Target, a methionyl/leucyl tRNA synthetase domain-containing protein from Bacteroidota: MEKKEISLFVKCPLCGKSLMDDEFLLGNKPSVRVNIQTVEDRGVLHLCSIYGCTLKHIGIPVAEGEVVDMFCPHCNKELGISDKCPECEAPMVSFVIRAGGVVRICSRNGCASHHIVFKDVADEMSKFYYEYGF

Starting binder, a 121-residue nanobody (VHH): QVQLVESGGGVVQPGRSLRLSCAASGFISDFGSIGWYRQAPGKQRELVARIFISSGIINYADSVKGRFTISRDNSKNTMYLQMNSLKPEDTAVYYCAAISNGETWGGIFHWGQGTQVTVSS

This is the structural model for those sequences.
């Protein structure tokens, strides 16, 4: 391998279906697609699937600091809200990694934690490195 | 049918307090979240504070953090917004709202009629 970039494969924690979008790439990898809603609009959010990557595409107007509601595009249920963001106390949205484990994203646009992070860094990183190598 | 009725709006001087109430009729257990939104003249409606029902997590807009407190009395099907240290920029129509899951995707907003809050010297 010339360069190690690890694209996470994530699933809806409610219905188990893949959230990957092979037709919309971020960082040259399939993106994570969720449906989103604000007071005025409904649309799609694409998130970079590469660990630590902060690229995203928001298909509707979202103000800096606005919390968006996120829904599974398959089962239409609001994605798991299990804890508060440590940076801004906004709801954290959870995804399940195909290899096992859970990742989170802060639902506030513009938050420093507005990208995929592990919930329990030490334990989840060990599982991640074992599955994907290096 | 779900009906939401706000009360407690009024005209106050800067630095004063108001408490808004939202009385709900119907089955609140069917909602994912409930909260307060506001719309100032010439602006879009924006979130002020929201409670996610199942987790109990509360979310505030940055502009009101530390000044406003949302709370709920489940026994009375009533939600409150305590607004302290009011500023002229808090002038808006305040709406209570509940969000339920839609059949296809996304949430369905259920809005109250709104209550006017005016902060002026």

The target site comprised strand residues N35, I36, Q37, R42, G43, D69 and F71, and loop residues T38, V39, V67, N76, E78, I81 to K84, C88 to P91 and R108. Numbering ran sequentially along each chain, without an antibody scheme. None of the binders was made or assayed, and all structures and outcomes were computed. Each candidate was compared with its parent sequence, the best design at that point. The starting binder could not be placed reliably on the target.

## Candidate 1

N to F at position 59, in the binder's CDR2, was predicted to strengthen binding. The binder now adopted a defined pose, with F59 against target V67, A90 and P91. An aromatic ring presumably suited this nonpolar patch better than a polar amide. The substitution was carried forward.

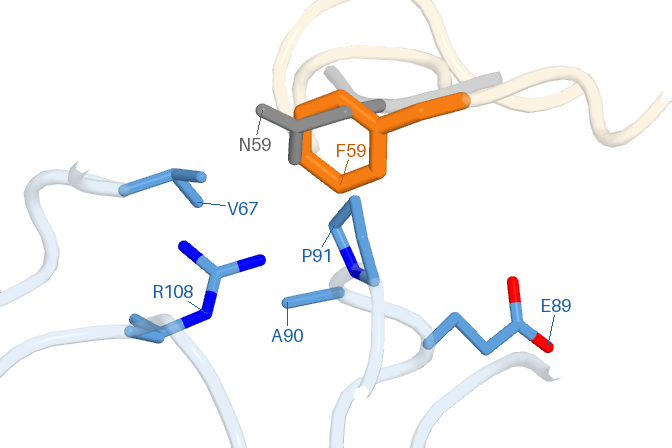
N to F at position 59, with the old side chain in gray, the new one in orange, and target V67, E89, A90, P91 and R108 in blue. Dashes in these pictures mark polar contacts in a single prediction; the discussion ignores those that don't recur across predictions.

## Candidate 2

With G to L at position 107, in CDR3, predicted affinity fell below that of the parent sequence. L107 kept the backbone hydrogen bonds to target Q37 and R42 and added packing against D69 and F71, while binder T104 gained a backbone hydrogen bond to target N76. However, binder F52, I57 and F59 lost contact with target P91, D83 and V67, respectively, suggesting that the leucine was accommodated at CDR2's expense. The parent sequence was retained.

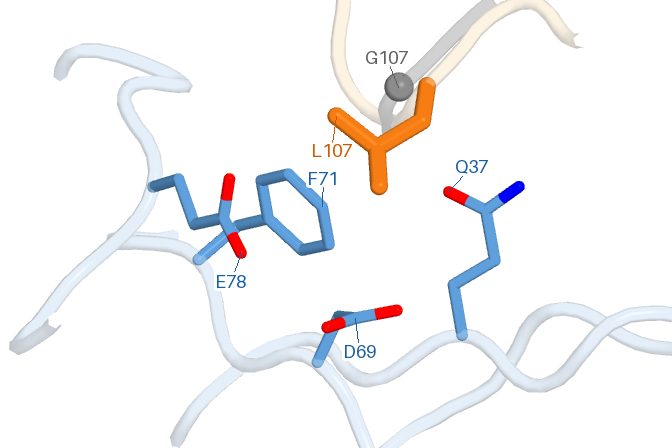
G to L at position 107, with target Q37, D69, F71 and E78.

## Candidate 3

F to M at position 109, in CDR3, made modelled binding much weaker. F109 had rested against target V39, whereas the methionine variant had no reliable pose and was dropped. A flexible chain may have been a poor replacement for the ring's broad, rigid surface.

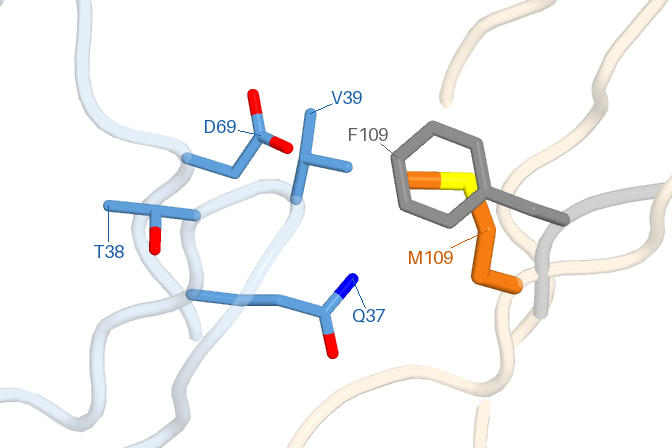
F to M at position 109, with target Q37, T38, V39 and D69.

## Candidate 4

The computed effect of I to L at position 28, in CDR1, together with F to N at position 59 was a large reduction in binding. I28 had made no consistent target contact, while F59 had covered target V67, A90 and P91. The pose became uncertain, as in the starting binder, so restoring N59 was probably enough to explain the result. Neither substitution was kept.

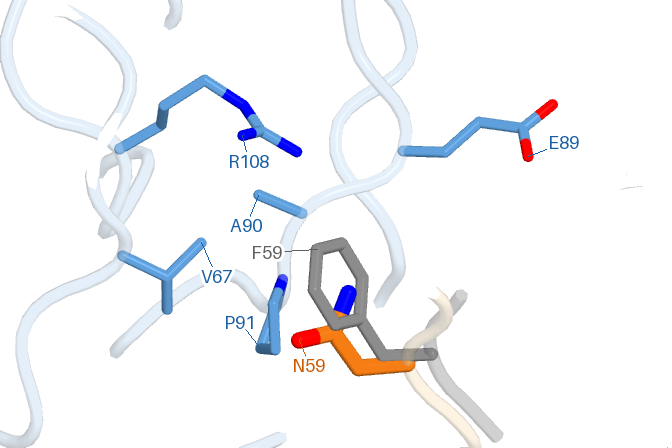
F to N at position 59, with target V67, E89, A90, P91 and R108.

## Candidate 5

With R to N at position 50, in CDR2, the predicted hold on the target was far looser than that of the parent sequence. R50 had formed a salt bridge with target D69, which the shorter, neutral asparagine could not reproduce. No dependable pose emerged, and R50 was retained.

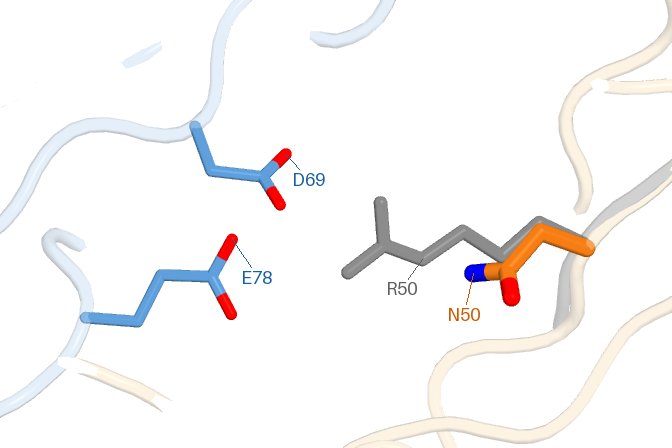
R to N at position 50, with the variant overlaid on the parent's pose beside target D69 and E78.

## Candidate 6

F to Y at position 52, in CDR2, was predicted to strengthen binding greatly. Both rings lay against target I81 and P91, and binder framework residue W111 gained contact with target V39. No hydrogen bond to the target was identified for the added hydroxyl, so the contacts did not readily explain the size of the gain. This candidate became the parent sequence.

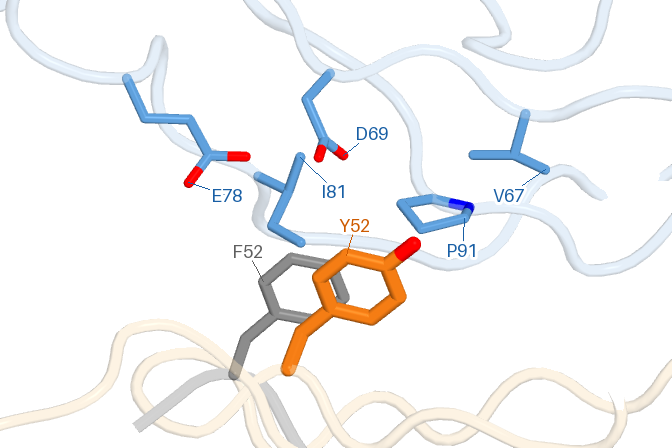
F to Y at position 52, with target V67, D69, E78, I81 and P91.

## Candidate 7

After W to F at position 105, in CDR3, expected affinity dropped below that of the parent sequence. W105 had spanned target N35, I36, R42, F71 and N76. F105 kept the backbone hydrogen bond to R42 but reached only N35, R42 and G43. The smaller ring apparently covered too little surface, despite a new contact between binder F109 and target Q37. W105 was retained.

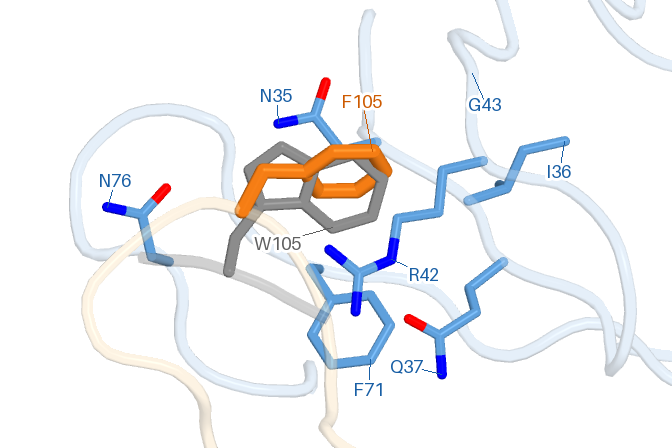
W to F at position 105, with target N35, I36, R42, G43, F71 and N76.

## Candidate 8

G to I at position 106, in CDR3, made predicted binding much weaker. G106 had only grazed target Q37, R42, F71 and N76. I106 pressed against target N35 and F71, and binder F109 reached target Q37, but binder W105 lost its packing with target I36 and F71 and its backbone hydrogen bond to R42. The branched side chain seemed to crowd its neighbor and was not kept.

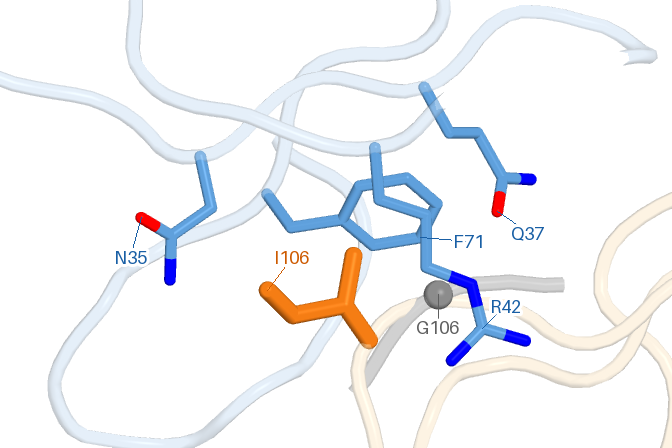
G to I at position 106, with target N35, Q37, R42 and F71.

## Candidate 9

The effect of R to A at position 50 was to reduce computed binding sharply. Alanine removed the salt bridge to target D69, and the binder could no longer be placed with confidence. As with asparagine, the loss of charge and reach was the likely cause. R50 stayed.

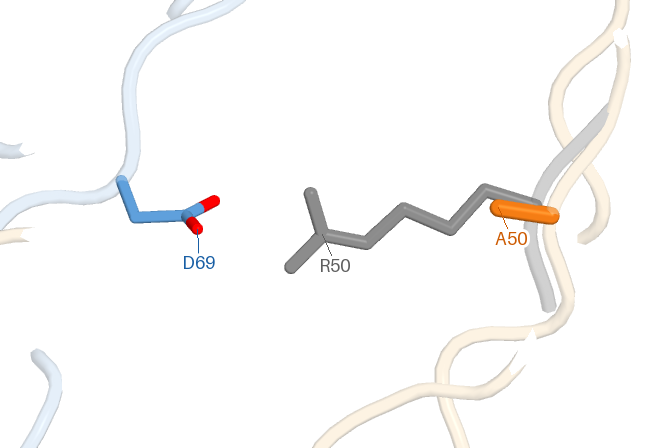
R to A at position 50, with the variant overlaid on the parent's pose beside target D69.

## Candidate 10

S to N at position 55, in CDR2, combined with G to A at position 106 gave a far looser modelled hold on the target. S55 had contacted target I81, and N55 hydrogen-bonded to that residue's backbone. A106 met target Q37 and F71, and binder F109 reached Q37, but binder W105 lost the same contacts as in candidate 8. This suggested that even a methyl group at 106 was disruptive, although the two substitutions were not separated. Both were discarded.

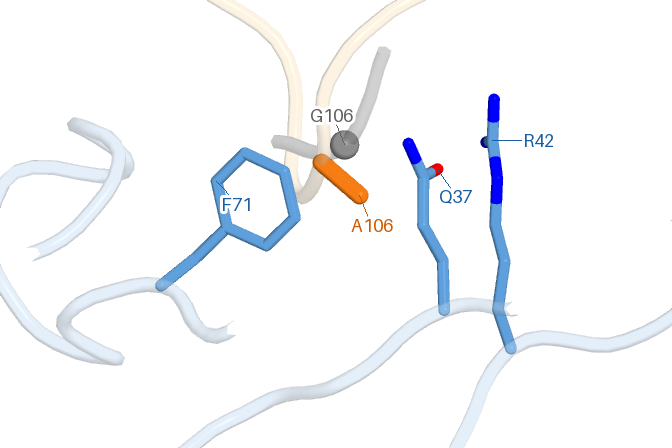
G to A at position 106, with target Q37, R42 and F71.

## Candidate 11

R to Q at position 50 and I to V at position 57, both in CDR2, were together predicted to weaken binding greatly. R50 had paired with target D69, and I57 had lain against target I81, D83 and K84. The binder took a different pose, with Q50 brushing target H57 and G59, and V57 against target F24. Loss of the salt bridge was a plausible cause, given the other position 50 variants, but the valine's contribution was unresolved. Neither substitution was kept.

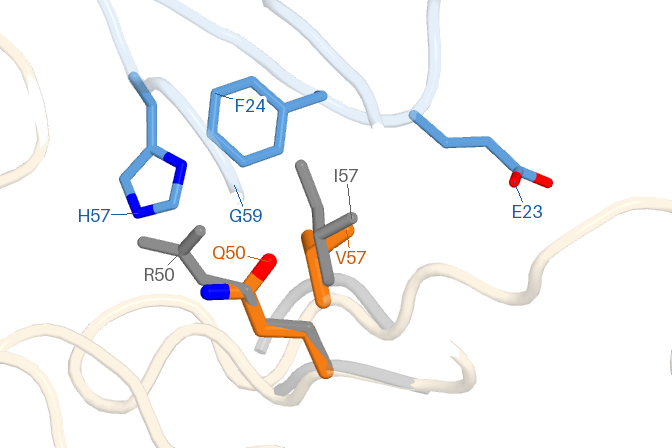
R to Q at position 50 and I to V at position 57, with the parent overlaid on the new pose beside target E23, F24, H57 and G59.

## Candidate 12

With G to L at position 106, computed affinity sank far below that of the parent sequence. Where glycine had made only glancing contact, L106 packed against target N35, I36, R42 and F71, and binder F109 again reached target Q37. Binder W105 once more lost target I36, F71 and the hydrogen bond to R42. Leucine appeared to compete with tryptophan for the same surface, and G106 was retained.

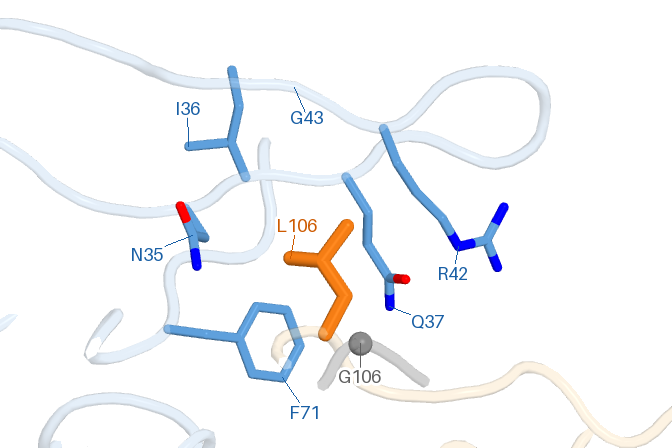
G to L at position 106, with target N35, I36, Q37, R42, G43 and F71.

## Candidate 13

G to N at position 32, in CDR1, together with G to L at position 107 made predicted binding stronger. G32 had lacked a steady contact, whereas N32 hydrogen-bonded to target E78. L107 preserved the backbone bonds to target Q37 and R42 and added packing against D69 and F71, this time without the CDR2 losses of candidate 2. Either N32 or the Y52 acquired since then might have explained the difference, so neither new substitution could be credited alone. Both were carried forward.

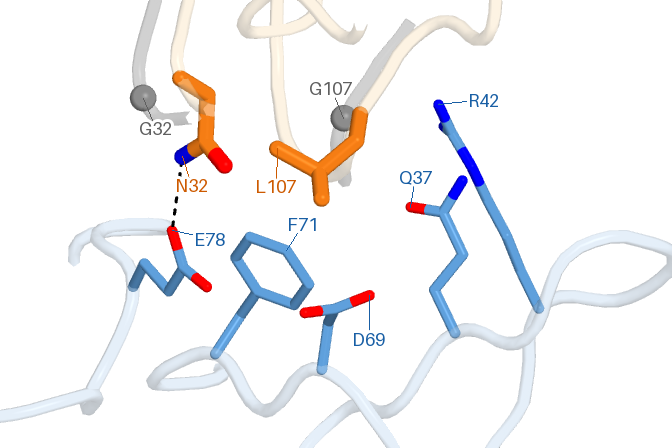
G to N at position 32 and G to L at position 107, with target Q37, R42, D69, F71 and E78.

## Candidate 14

S to I at position 55 left modelled binding essentially as it was. In this parent sequence S55 lay against target S82, while I55 contacted target G80, I81 and P91. The larger nonpolar side chain seemingly traded one set of contacts for another without net benefit, and S55 was kept.

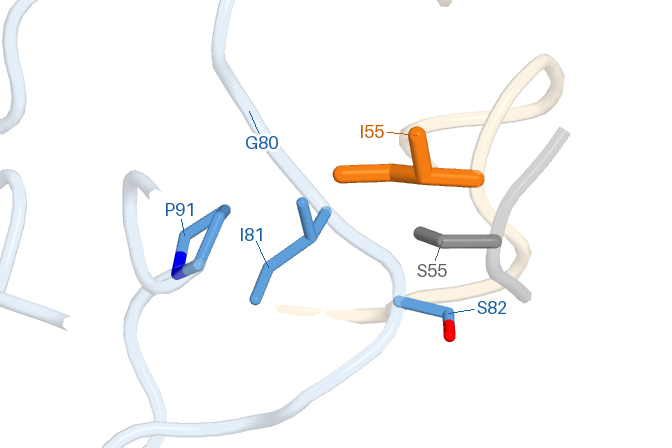
S to I at position 55, with target G80, I81, S82 and P91.

## Candidate 15

With T to D at position 104, in CDR3, the predicted hold was neither appreciably firmer nor looser than that of the parent sequence. T104 had skimmed target N76, and D104 formed a backbone hydrogen bond to it. The new carboxylate formed no salt bridge with the target, which may explain the lack of effect. T104 was retained.

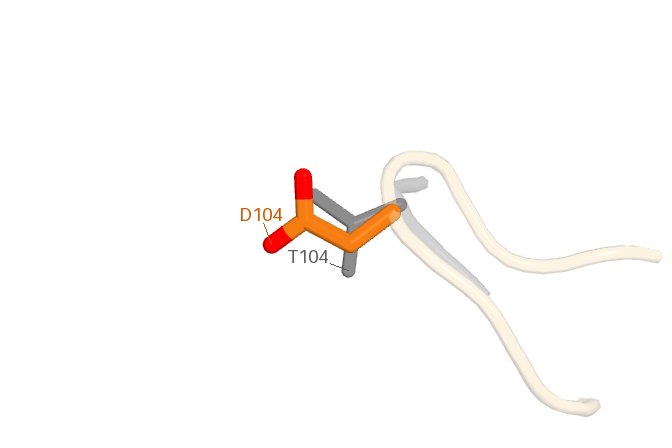
T to D at position 104, with no target residue near enough to be drawn.

## Final design

The best design was candidate 13, predicted to bind far better than the starting binder and with a confidently modelled interface. It carried G to N at position 32, F to Y at position 52, N to F at position 59 and G to L at position 107.

Final sequence: QVQLVESGGGVVQPGRSLRLSCAASGFISDFNSIGWYRQAPGKQRELVARIYISSGIIFYADSVKGRFTISRDNSKNTMYLQMNSLKPEDTAVYYCAAISNGETWGLIFHWGQGTQVTVSS

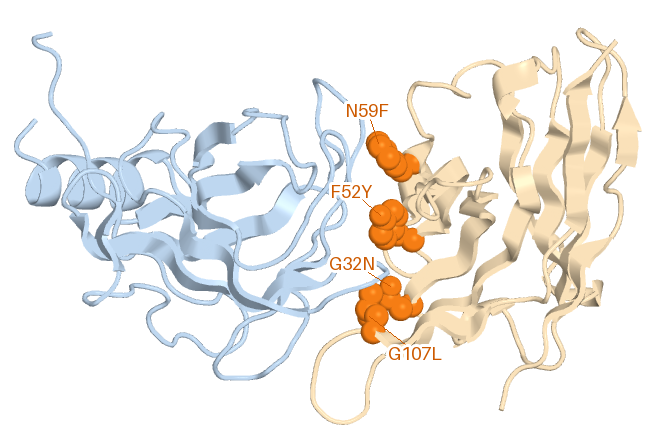
The final complex, with the target in pale blue, the binder in pale orange and side chains that differ from the start as orange spheres.

## Preferences of the target

In the binder's CDR2, the predictions favored arginine at 50 to pair with target D69, tyrosine at 52 against target P91, and phenylalanine at 59 over target V67 and A90. In CDR3, they favored tryptophan at 105 across target I36, R42 and F71, glycine at 106, apparently to leave it room, and phenylalanine at 109 against target V39. Leucine at 107 was favored only in the presence of Y52 and N32, the latter bonding to target E78.

Binder I57 added nonpolar packing along target S82 to K84. The framework also took part, although these positions were never varied: Y37 and W111 contacted target V39, while D62 and K65 formed salt bridges with target R108 and E89, respectively.

The predictions tolerated isoleucine at 55 and aspartate at 104 without rewarding them. They argued against shorter, neutral residues at 50, asparagine at 59, a smaller ring at 105, methionine at 109 and every side chain tried at 106, where new contacts consistently came with losses at W105.